Q: The target is a ferritin-like domain-containing protein from Nocardioidaceae: MTPLQALQRTLAGEHAAVYVYGVLGGRVSLSREPELAGLLSTAYVVHRGRRDQLTAMVRAKGGDPVAAEVSYELPNAATTQAQLRSAALVTERRCSATYADMAGSTSRADRRWAVDALTDTAVRELGFGGRPDAYPGVAEL

The starting design is a 91-residue minibinder: NEEIAYILKQLLKALQKVLERLKNEDDEDVSSIIAVGLKLMRVAALFAPDKEKIEGFIEKFEEARGNKEKLIEILEEFIEVLKEEIEELEQ

Predicted complex (target, then binder):
Amino acid sequence: MTPLQALQRTLAGEHAAVYVYGVLGGRVSLSREPELAGLLSTAYVVHRGRRDQLTAMVRAKGGDPVAAEVSYELPNAATTQAQLRSAALVTERRCSATYADMAGSTSRADRRWAVDALTDTAVRELGFGGRPDAYPGVAEL
Amino acid sequence: NEEIAYILKQLLKALQKVLERLKNEDDEDVSSIIAVGLKLMRVAALFAPDKEKIEGFIEKFEEARGNKEKLIEILEEFIEVLKEEIEELEQ
């Protein structure tokens, strides 16, 4: 896979992530699940930022950034608060696989970007897969 | 060498968080934590100078499923190996 192809696959993944988090954010209960709502809001901002960065990176290589689809299949029905958390976890796992592939297919600044995204997503996976009372966003910040 | 050292440092930071999470988890369900740890170790194997050593740790970590104390020991050893490789790369 060429570096440009890797960037485009990663950008396509961000388009899907942005869509999913938009849906999850609209369904989360702020009153019942304020911690989950915060995690989803932060993840939405992060993935929009990554989408914009990858768009610029694709253009810098002379490519035409892949467009978002009109809609995407959600990882699950996303009807309960537990399903929202599970859908977010699946989304981060999919992105993580894409960042790992990008790190292996690119070099220099693009590889650093992929490793930074991979490690940030790994920490986010711990948050969506962990127990709410244990940390760090509640106790430390 | 600077690029590889940077990559291993980022993986090290993330693996240290995995270790802290694993040590502090009272629950029996650590499968999500294990999955993240294995993923980070597999990425380290792509870039580390001694790939065979890293892959040996991955195998031991996978075989230690169901034994949290062993998983902690293996991950602690792995983190020390990464620190040594980073130091060698920065010489």

How does it sit on the target?

A: Two of its helices lie against a mostly helical surface. On the first, binder Glu3, Tyr6, Ile7, Gln10, Ala14 and Lys17 follow the target from Arg108 to Val123. On the second, binder Ile33, Val36, Leu40, Val43 and Phe47 cover a largely nonpolar strip that includes target Leu126, Ala122, Leu118 and Ala103, while binder Lys39 reaches target Ser96 and Glu125. The structures are computed, and every verdict on binding is a prediction drawn from the modeled interface, with nothing measured.

Q: Each round alters the best design so far, the template. Round 1 changes binder Leu40, which rests on target Ala122, to Trp. What happens to predicted affinity?

A: It falls sharply, and the variant has no reliable placement on the target. The likely reason is that an indole ring is too large for a spot where the helices approach closely.

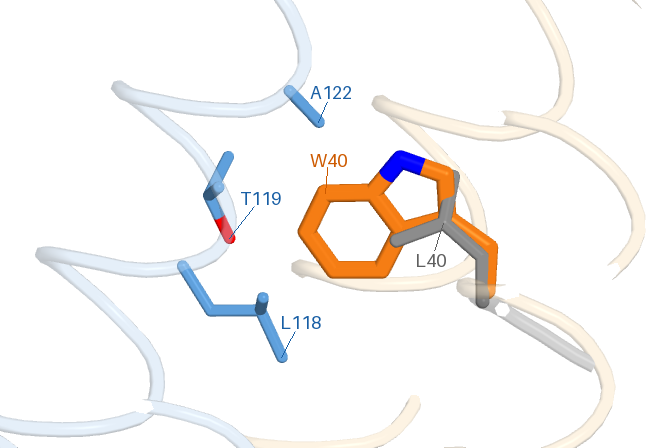
Leu40 to Trp, with the old side chain gray, the new one orange, and target Leu118, Thr119 and Ala122 blue. These views use one predicted model apiece and draw its polar contacts as dashes; the text counts only contacts that most of the models share.

Q: Round 2 changes the same Leu40 to Ile. Is predicted affinity enhanced?

A: No, it is diminished. Ile40 still touches target Ala122, so the contacts do not explain the loss. Leucine's shape may matter as well as its size, and Leu40 stays.

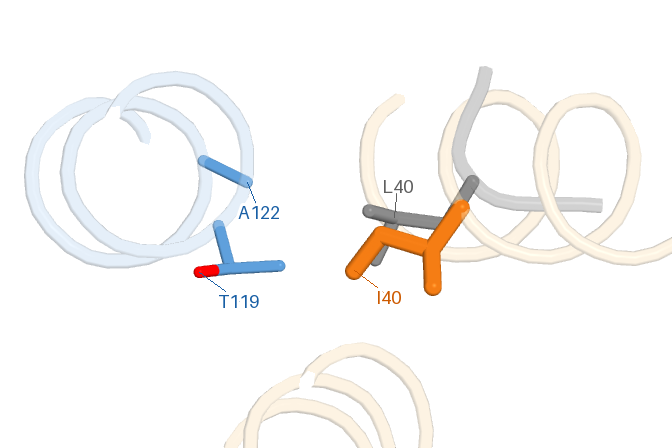
Leu40 to Ile beside target Thr119 and Ala122.

Q: Round 3 pairs Ile33 to Glu with Lys39 to Arg. Ile33 lies against target Leu126, while Lys39 has a hydrogen bond to target Ser96 and a salt bridge to Glu125. Weaker or stronger?

A: Stronger, by prediction, and both substitutions enter the template. The new residues keep the same partners, so the contacts reveal neither the cause nor which substitution is responsible.

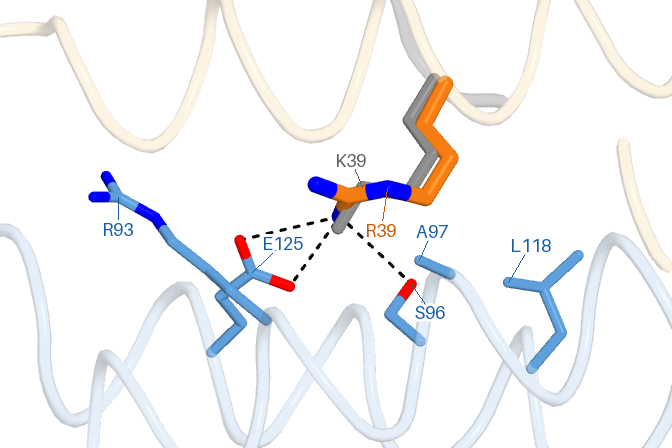
Lys39 to Arg among target Arg93, Ser96, Ala97 and Glu125.

Q: Round 4 makes Glu3 to Phe and Phe47 to Leu. Glu3 forms a salt bridge with target Arg111, and Phe47 covers target Ala103 and Arg111. Would this variant outcompete the template?

A: No, it is expected to lose badly. Phe3 lies against target Arg108, Arg111 and Arg112, Leu47 only grazes Arg111, and binder Ile7 and Gln10 lose contacts too. Removing an acid from this positive patch is plausibly costly, though neither substitution is isolated.

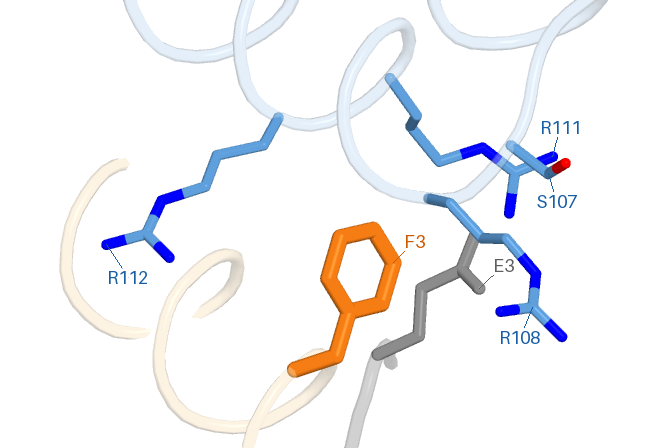
Glu3 to Phe near target Arg108, Arg111 and Arg112.

Q: Round 5 brings Val18 to Met and Arg39 to Tyr. Val18 just brushes target Leu126, and Arg39 bonds to target Ser96 and Glu125. How does predicted affinity change?

A: It drops steeply, and no dependable bound arrangement emerges. A rigid, neutral ring may suit that polar site poorly, but Met18 could also contribute.

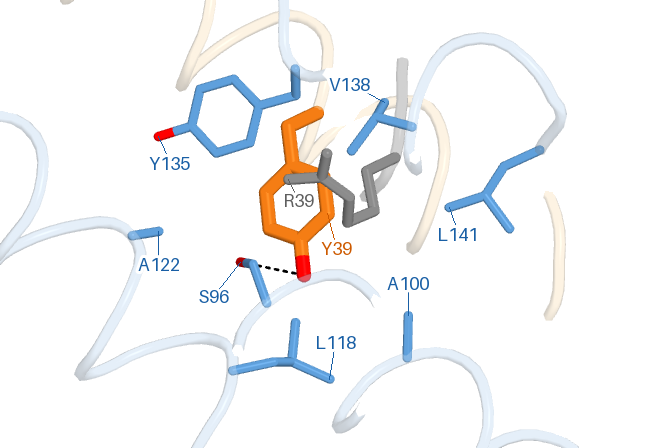
Arg39 to Tyr with target Ser96, Ala100, Leu118 and Ala122.

Q: Round 6 combines Glu33 to Lys, at target Leu126, with Phe47 to Leu, at target Ala103 and Arg111. Does it show enhanced affinity?

A: No, predicted affinity is comparable, and the template stands. Lys33 still meets target Leu126, and Leu47 keeps only Arg111. Binder Leu11 takes over from Gln10 against target Val115, and Arg39 reaches target Ala100. Since Leu47 is tolerated here, Phe3 becomes the likelier cause of the loss in round 4.

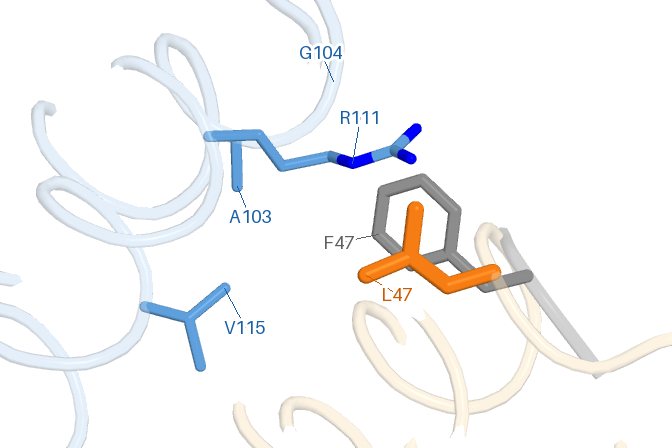
Phe47 to Leu beside target Ala103, Gly104 and Arg111.

Q: Round 7 makes Arg21 to Trp and Arg39 to Tyr. Arg21 touches target Leu126 and hydrogen-bonds to its backbone, while Arg39 holds target Ser96 and Glu125. Is the binder weaker or stronger?

A: Much weaker in the prediction, with no trustworthy placement. Both variants carrying Tyr39 fare this way, which casts suspicion on it, although it never appears alone.

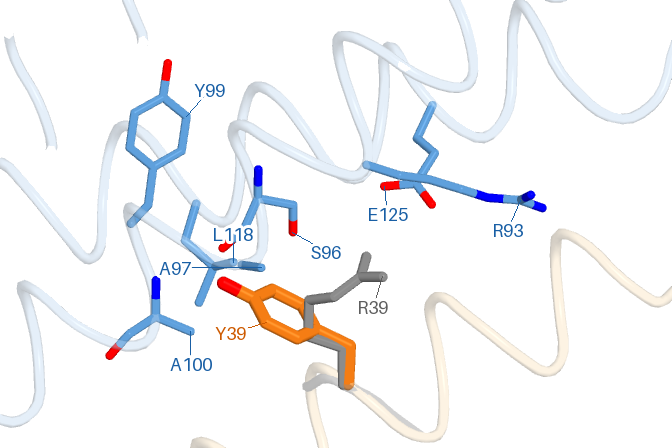
Arg39 to Tyr, overlaid on the earlier design's pose, near target Ser96, Leu118 and Glu125.

Q: Round 8 changes only Arg39, the partner of target Ser96 and Glu125, to Gln. Would that outcompete the template?

A: Plausibly not; the two are modeled as evenly matched, and Arg39 stays. Gln39 loses the salt bridge but hydrogen-bonds to the side chain and backbone of target Ser96. Binder Asp27 also pairs with target Arg131, and binder Ser32 with target Arg93, which may compensate.

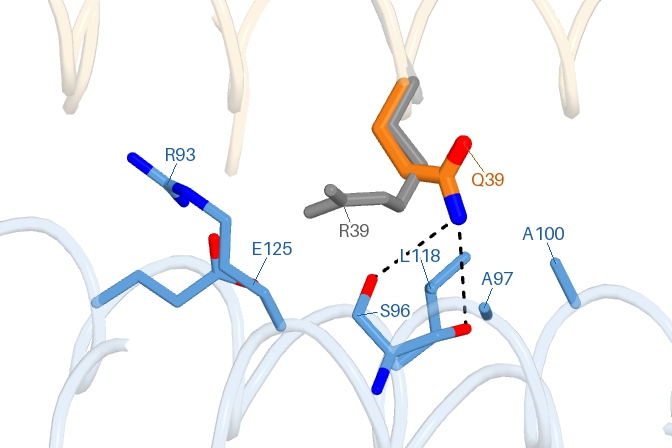
Arg39 to Gln among target Arg93, Ser96 and Glu125.

Q: In the template, Val43 nestles against target Ala100 and Leu118. Describe the effect of round 9, Val43 to Arg.

A: Predicted affinity falls a long way. Arg43 touches target Leu118 and bonds to Ser96, but binder Arg39 loses that serine and Glu33 leaves target Leu126. A long, charged side chain in this nonpolar spot seems to displace its neighbors.

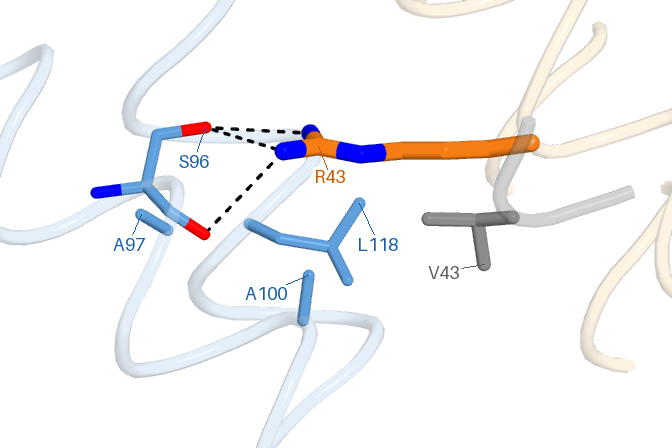
Val43 to Arg with target Ser96, Ala100 and Leu118.

Q: Round 10 makes Glu3 to Asp, at the salt bridge with target Arg111, and Glu33 to Phe, at target Leu126. Is predicted affinity enhanced?

A: No, it is reduced. Asp3 loses the bridge and only skims target Arg108 and Arg112. Phe33 stays on target Leu126, while the hydrogen bond from binder Arg21 shifts to the backbone of target Val123. Aspartate may be too short despite its matching charge, though Phe33 could share the blame.

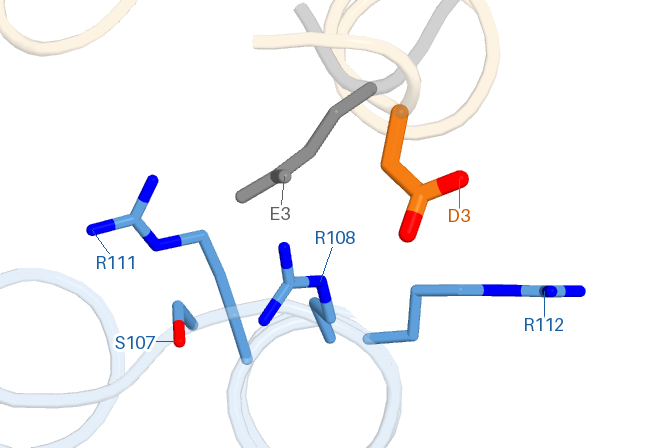
Glu3 to Asp near target Arg108, Arg111 and Arg112.

Q: Gln10 leans on target Val115. Weaker or stronger with round 11, Gln10 to Asn?

A: Predicted binding is weaker. Asn10 scarcely reaches target Val115, Asp116 and Thr119. The amide is unchanged but the chain is one carbon shorter, so length appears to matter here.

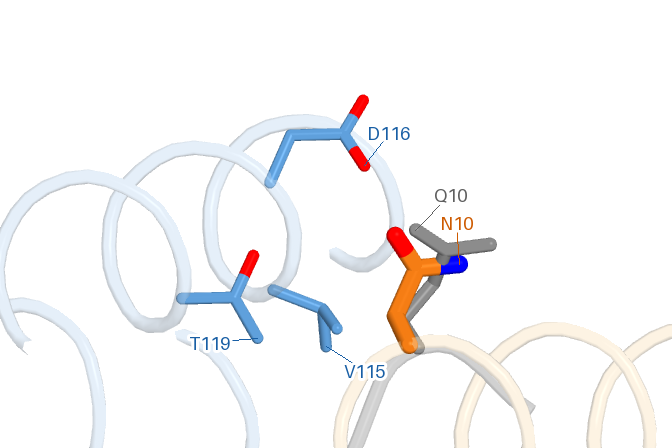
Gln10 to Asn facing target Val115, Asp116 and Thr119.

Q: Round 12 joins Lys17 to Ile, at target Val123, with Val43 to Leu, at target Ala100 and Leu118. Would it beat the template to the target?

A: No, it is predicted to lose by a wide margin. Ile17 keeps target Val123, while Leu43 keeps Leu118 but loses Ala100. Even a modestly larger side chain may fit poorly at position 43, though the effect of Ile17 cannot be separated out.

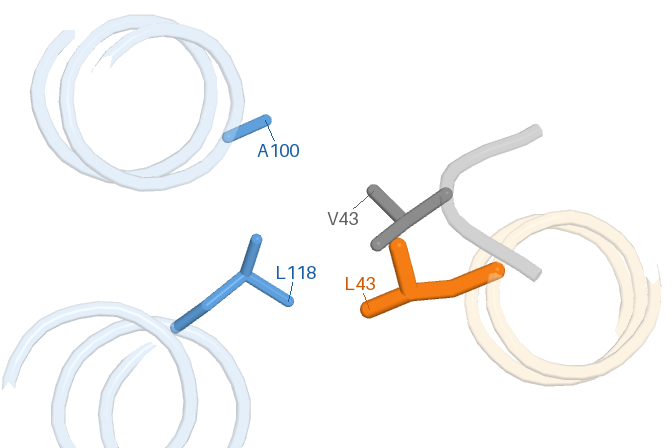
Val43 to Leu beside target Ala100 and Leu118.

Q: Round 13 changes Arg21, which touches target Leu126 and bonds to its backbone, to Tyr. What does predicted affinity do?

A: It rises, and Tyr21 joins the template. The ring contacts target Leu126, Gly130, Ala139 and Glu140, with a hydrogen bond to the Glu140 backbone. Binder Ser32 also gains target Arg93, and Arg39 gains target Ala97 and Ala100. Tyrosine probably helps by covering more surface while still offering a polar group.

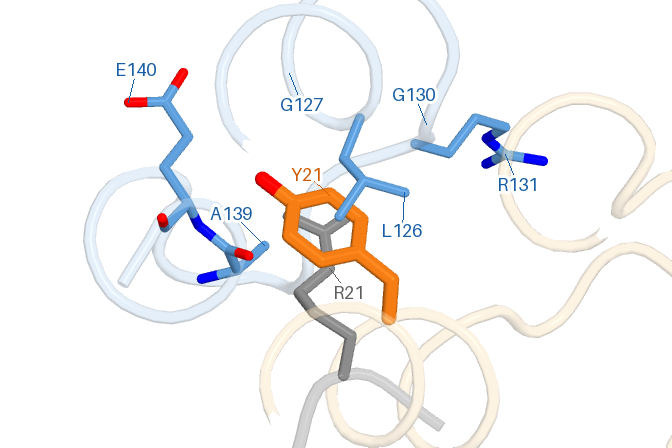
Arg21 to Tyr among target Leu126, Gly130, Ala139 and Glu140.

Q: Round 14 makes Glu20 to Pro and Phe47 to His. Glu20 hardly meets target Leu141, and Phe47 rests on target Ala103 and Arg111. Does affinity improve?

A: No, the computed affinity is greatly diminished. Pro20 makes no lasting contact, and His47 keeps target Arg111 but loses Ala103. Proline may disrupt the first helix, and histidine is more polar than phenylalanine, so either could be responsible.

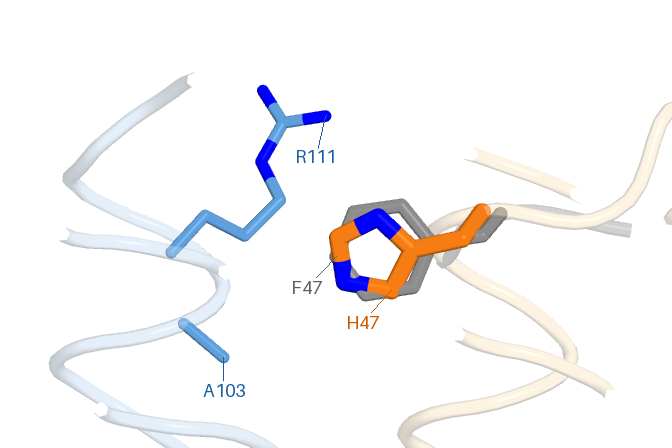
Phe47 to His beside target Ala103 and Arg111.

Q: Round 15 makes Tyr21 to Arg and Val43 to Ala. Tyr21 spans target Leu126, Gly130, Ala139 and Glu140, and Val43 meets target Ala100 and Leu118. Weaker or stronger?

A: Far weaker, as modeled. Arg21 retreats to target Leu126, Ala43 barely reaches Leu118, and binder Arg39 sits near the like charge of target Arg93. Undoing the tyrosine gain presumably explains part of this, and alanine may leave a gap.

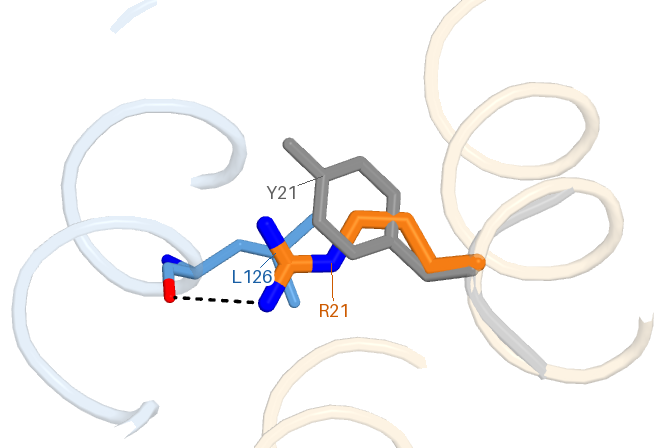
Tyr21 to Arg, with the old binder overlaid on the new pose, beside target Leu126.

Q: Round 16 makes Gln10 to Lys and Ser32 to Asn. Gln10 touches target Val115, while Ser32 bonds to target Arg93 and touches Gly129. Would this outcompete the template?

A: Yes, the prediction is that it would, and both substitutions carry forward. Lys10 keeps target Val115 and adds a salt bridge to Asp116. Asn32 keeps target Arg93, touches Leu89 and bonds to the Glu125 backbone. Binder Val18 also settles on target Leu126. Both new side chains are longer and find extra polar partners, so either may supply the gain.

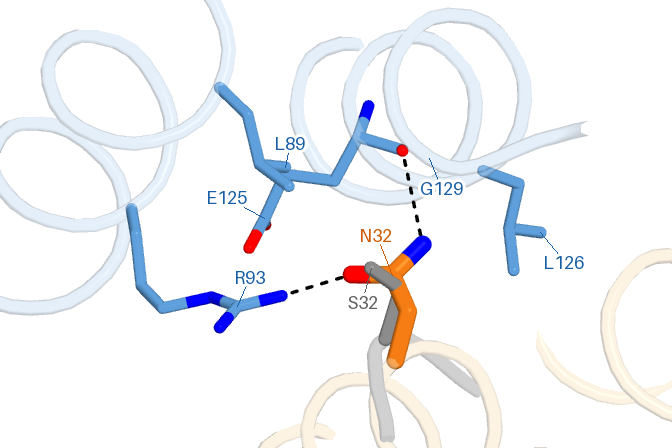
Ser32 to Asn among target Leu89, Arg93, Glu125 and Gly129.

Q: Round 17 pairs Ile7 to Val, at target Arg111 and Val115, with Lys17 to Asp, at target Val123. How does predicted affinity respond?

A: It holds steady, so the template is unchanged. Both residues keep their partners, and binder Glu3 adds contacts with target Arg108 and Arg111. These positions seem to allow some latitude, unless opposing effects cancel.

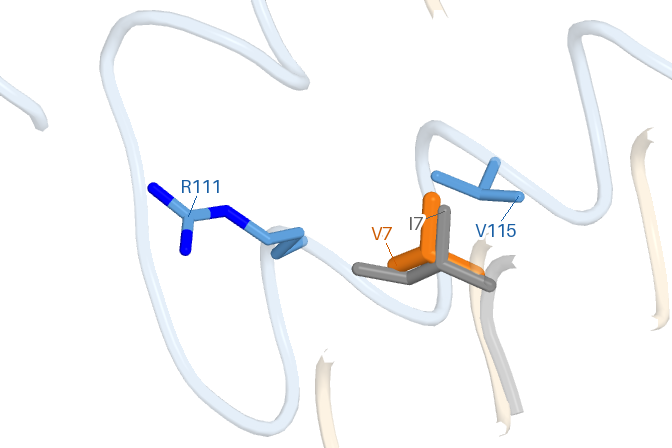
Ile7 to Val facing target Arg111 and Val115.

Q: Tyr6 lies on target Arg112 and hydrogen-bonds to Asp116. Does round 18, Tyr6 to Trp, enhance affinity?

A: No, it is predicted to be comparable, and Tyr6 stays. Trp6 spreads over target Arg112, Val115 and Asp116 without the hydrogen bond, which suggests that the bond is dispensable.

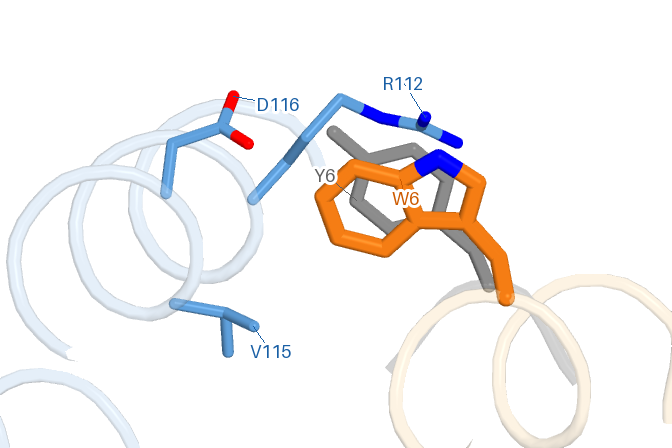
Tyr6 to Trp beside target Arg112, Val115 and Asp116.

Q: Round 19 changes that same Tyr6 to Leu. Weaker or stronger?

A: Neither, by prediction, and the template stands. Leu6 has no consistent contact with the target, so position 6 probably contributes little, however well an aromatic ring appears to sit there.

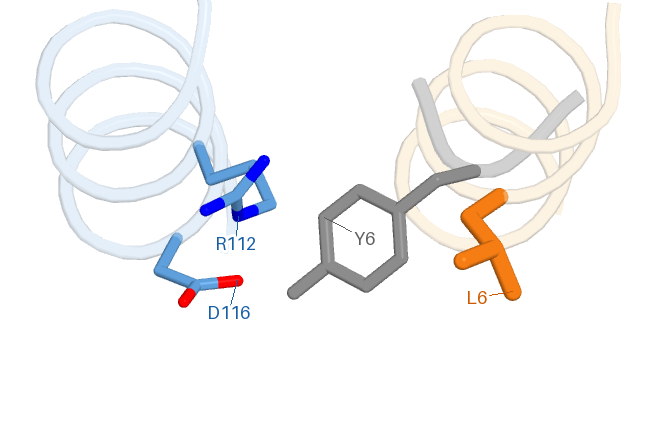
Tyr6 to Leu near target Arg112 and Asp116.

Q: Which design is best overall?

A: The template from round 16: NEEIAYILKKLLKALQKVLEYLKNEDDEDVSNEIAVGLRLMRVAALFAPDKEKIEGFIEKFEEARGNKEKLIEILEEFIEVLKEEIEELEQ

It carries Gln10 to Lys, Arg21 to Tyr, Ser32 to Asn, Ile33 to Glu and Lys39 to Arg. Its predicted binding is far better than the starting design's, and its interface is modeled with confidence. Some earlier contacts are absent from this model: Tyr21 retains only target Leu126, Glu33 no longer rests on that leucine, and Arg39 lacks its bridge to target Glu125.

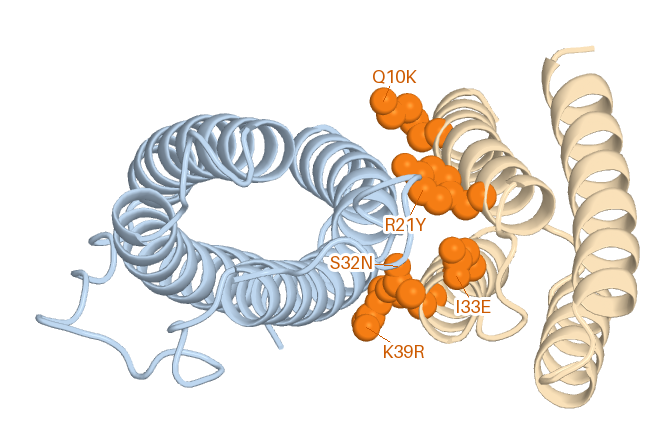
The final complex, with the target pale blue, the binder pale orange and the side chains that differ from the start as orange spheres.

Q: What does this target want from a binder?

A: The predictions favor a closely fitted nonpolar center, with binder Leu40 and Val43 against target Ala100, Leu118 and Ala122, flanked by binder Val36 and Phe47. Every variant that alters position 40 or 43 fares worse, even with a conservative replacement.

Around that center, they favor polar side chains long enough to reach their partners: Glu3 for target Arg111, Arg or Gln at 39 for target Ser96, and, as a pair, Lys10 and Asn32 for target Asp116 and Arg93. Tyrosine is favored at 21, over target Leu126. Binder position 6 looks permissive, and 7, 17 and 33 may be.

They argue against bulk at 40, a long charged side chain at 43 and a shorter one at 10. Less certainly, because these come with other substitutions, they disfavor replacing Glu3, putting tyrosine at 39 and placing proline within the first helix.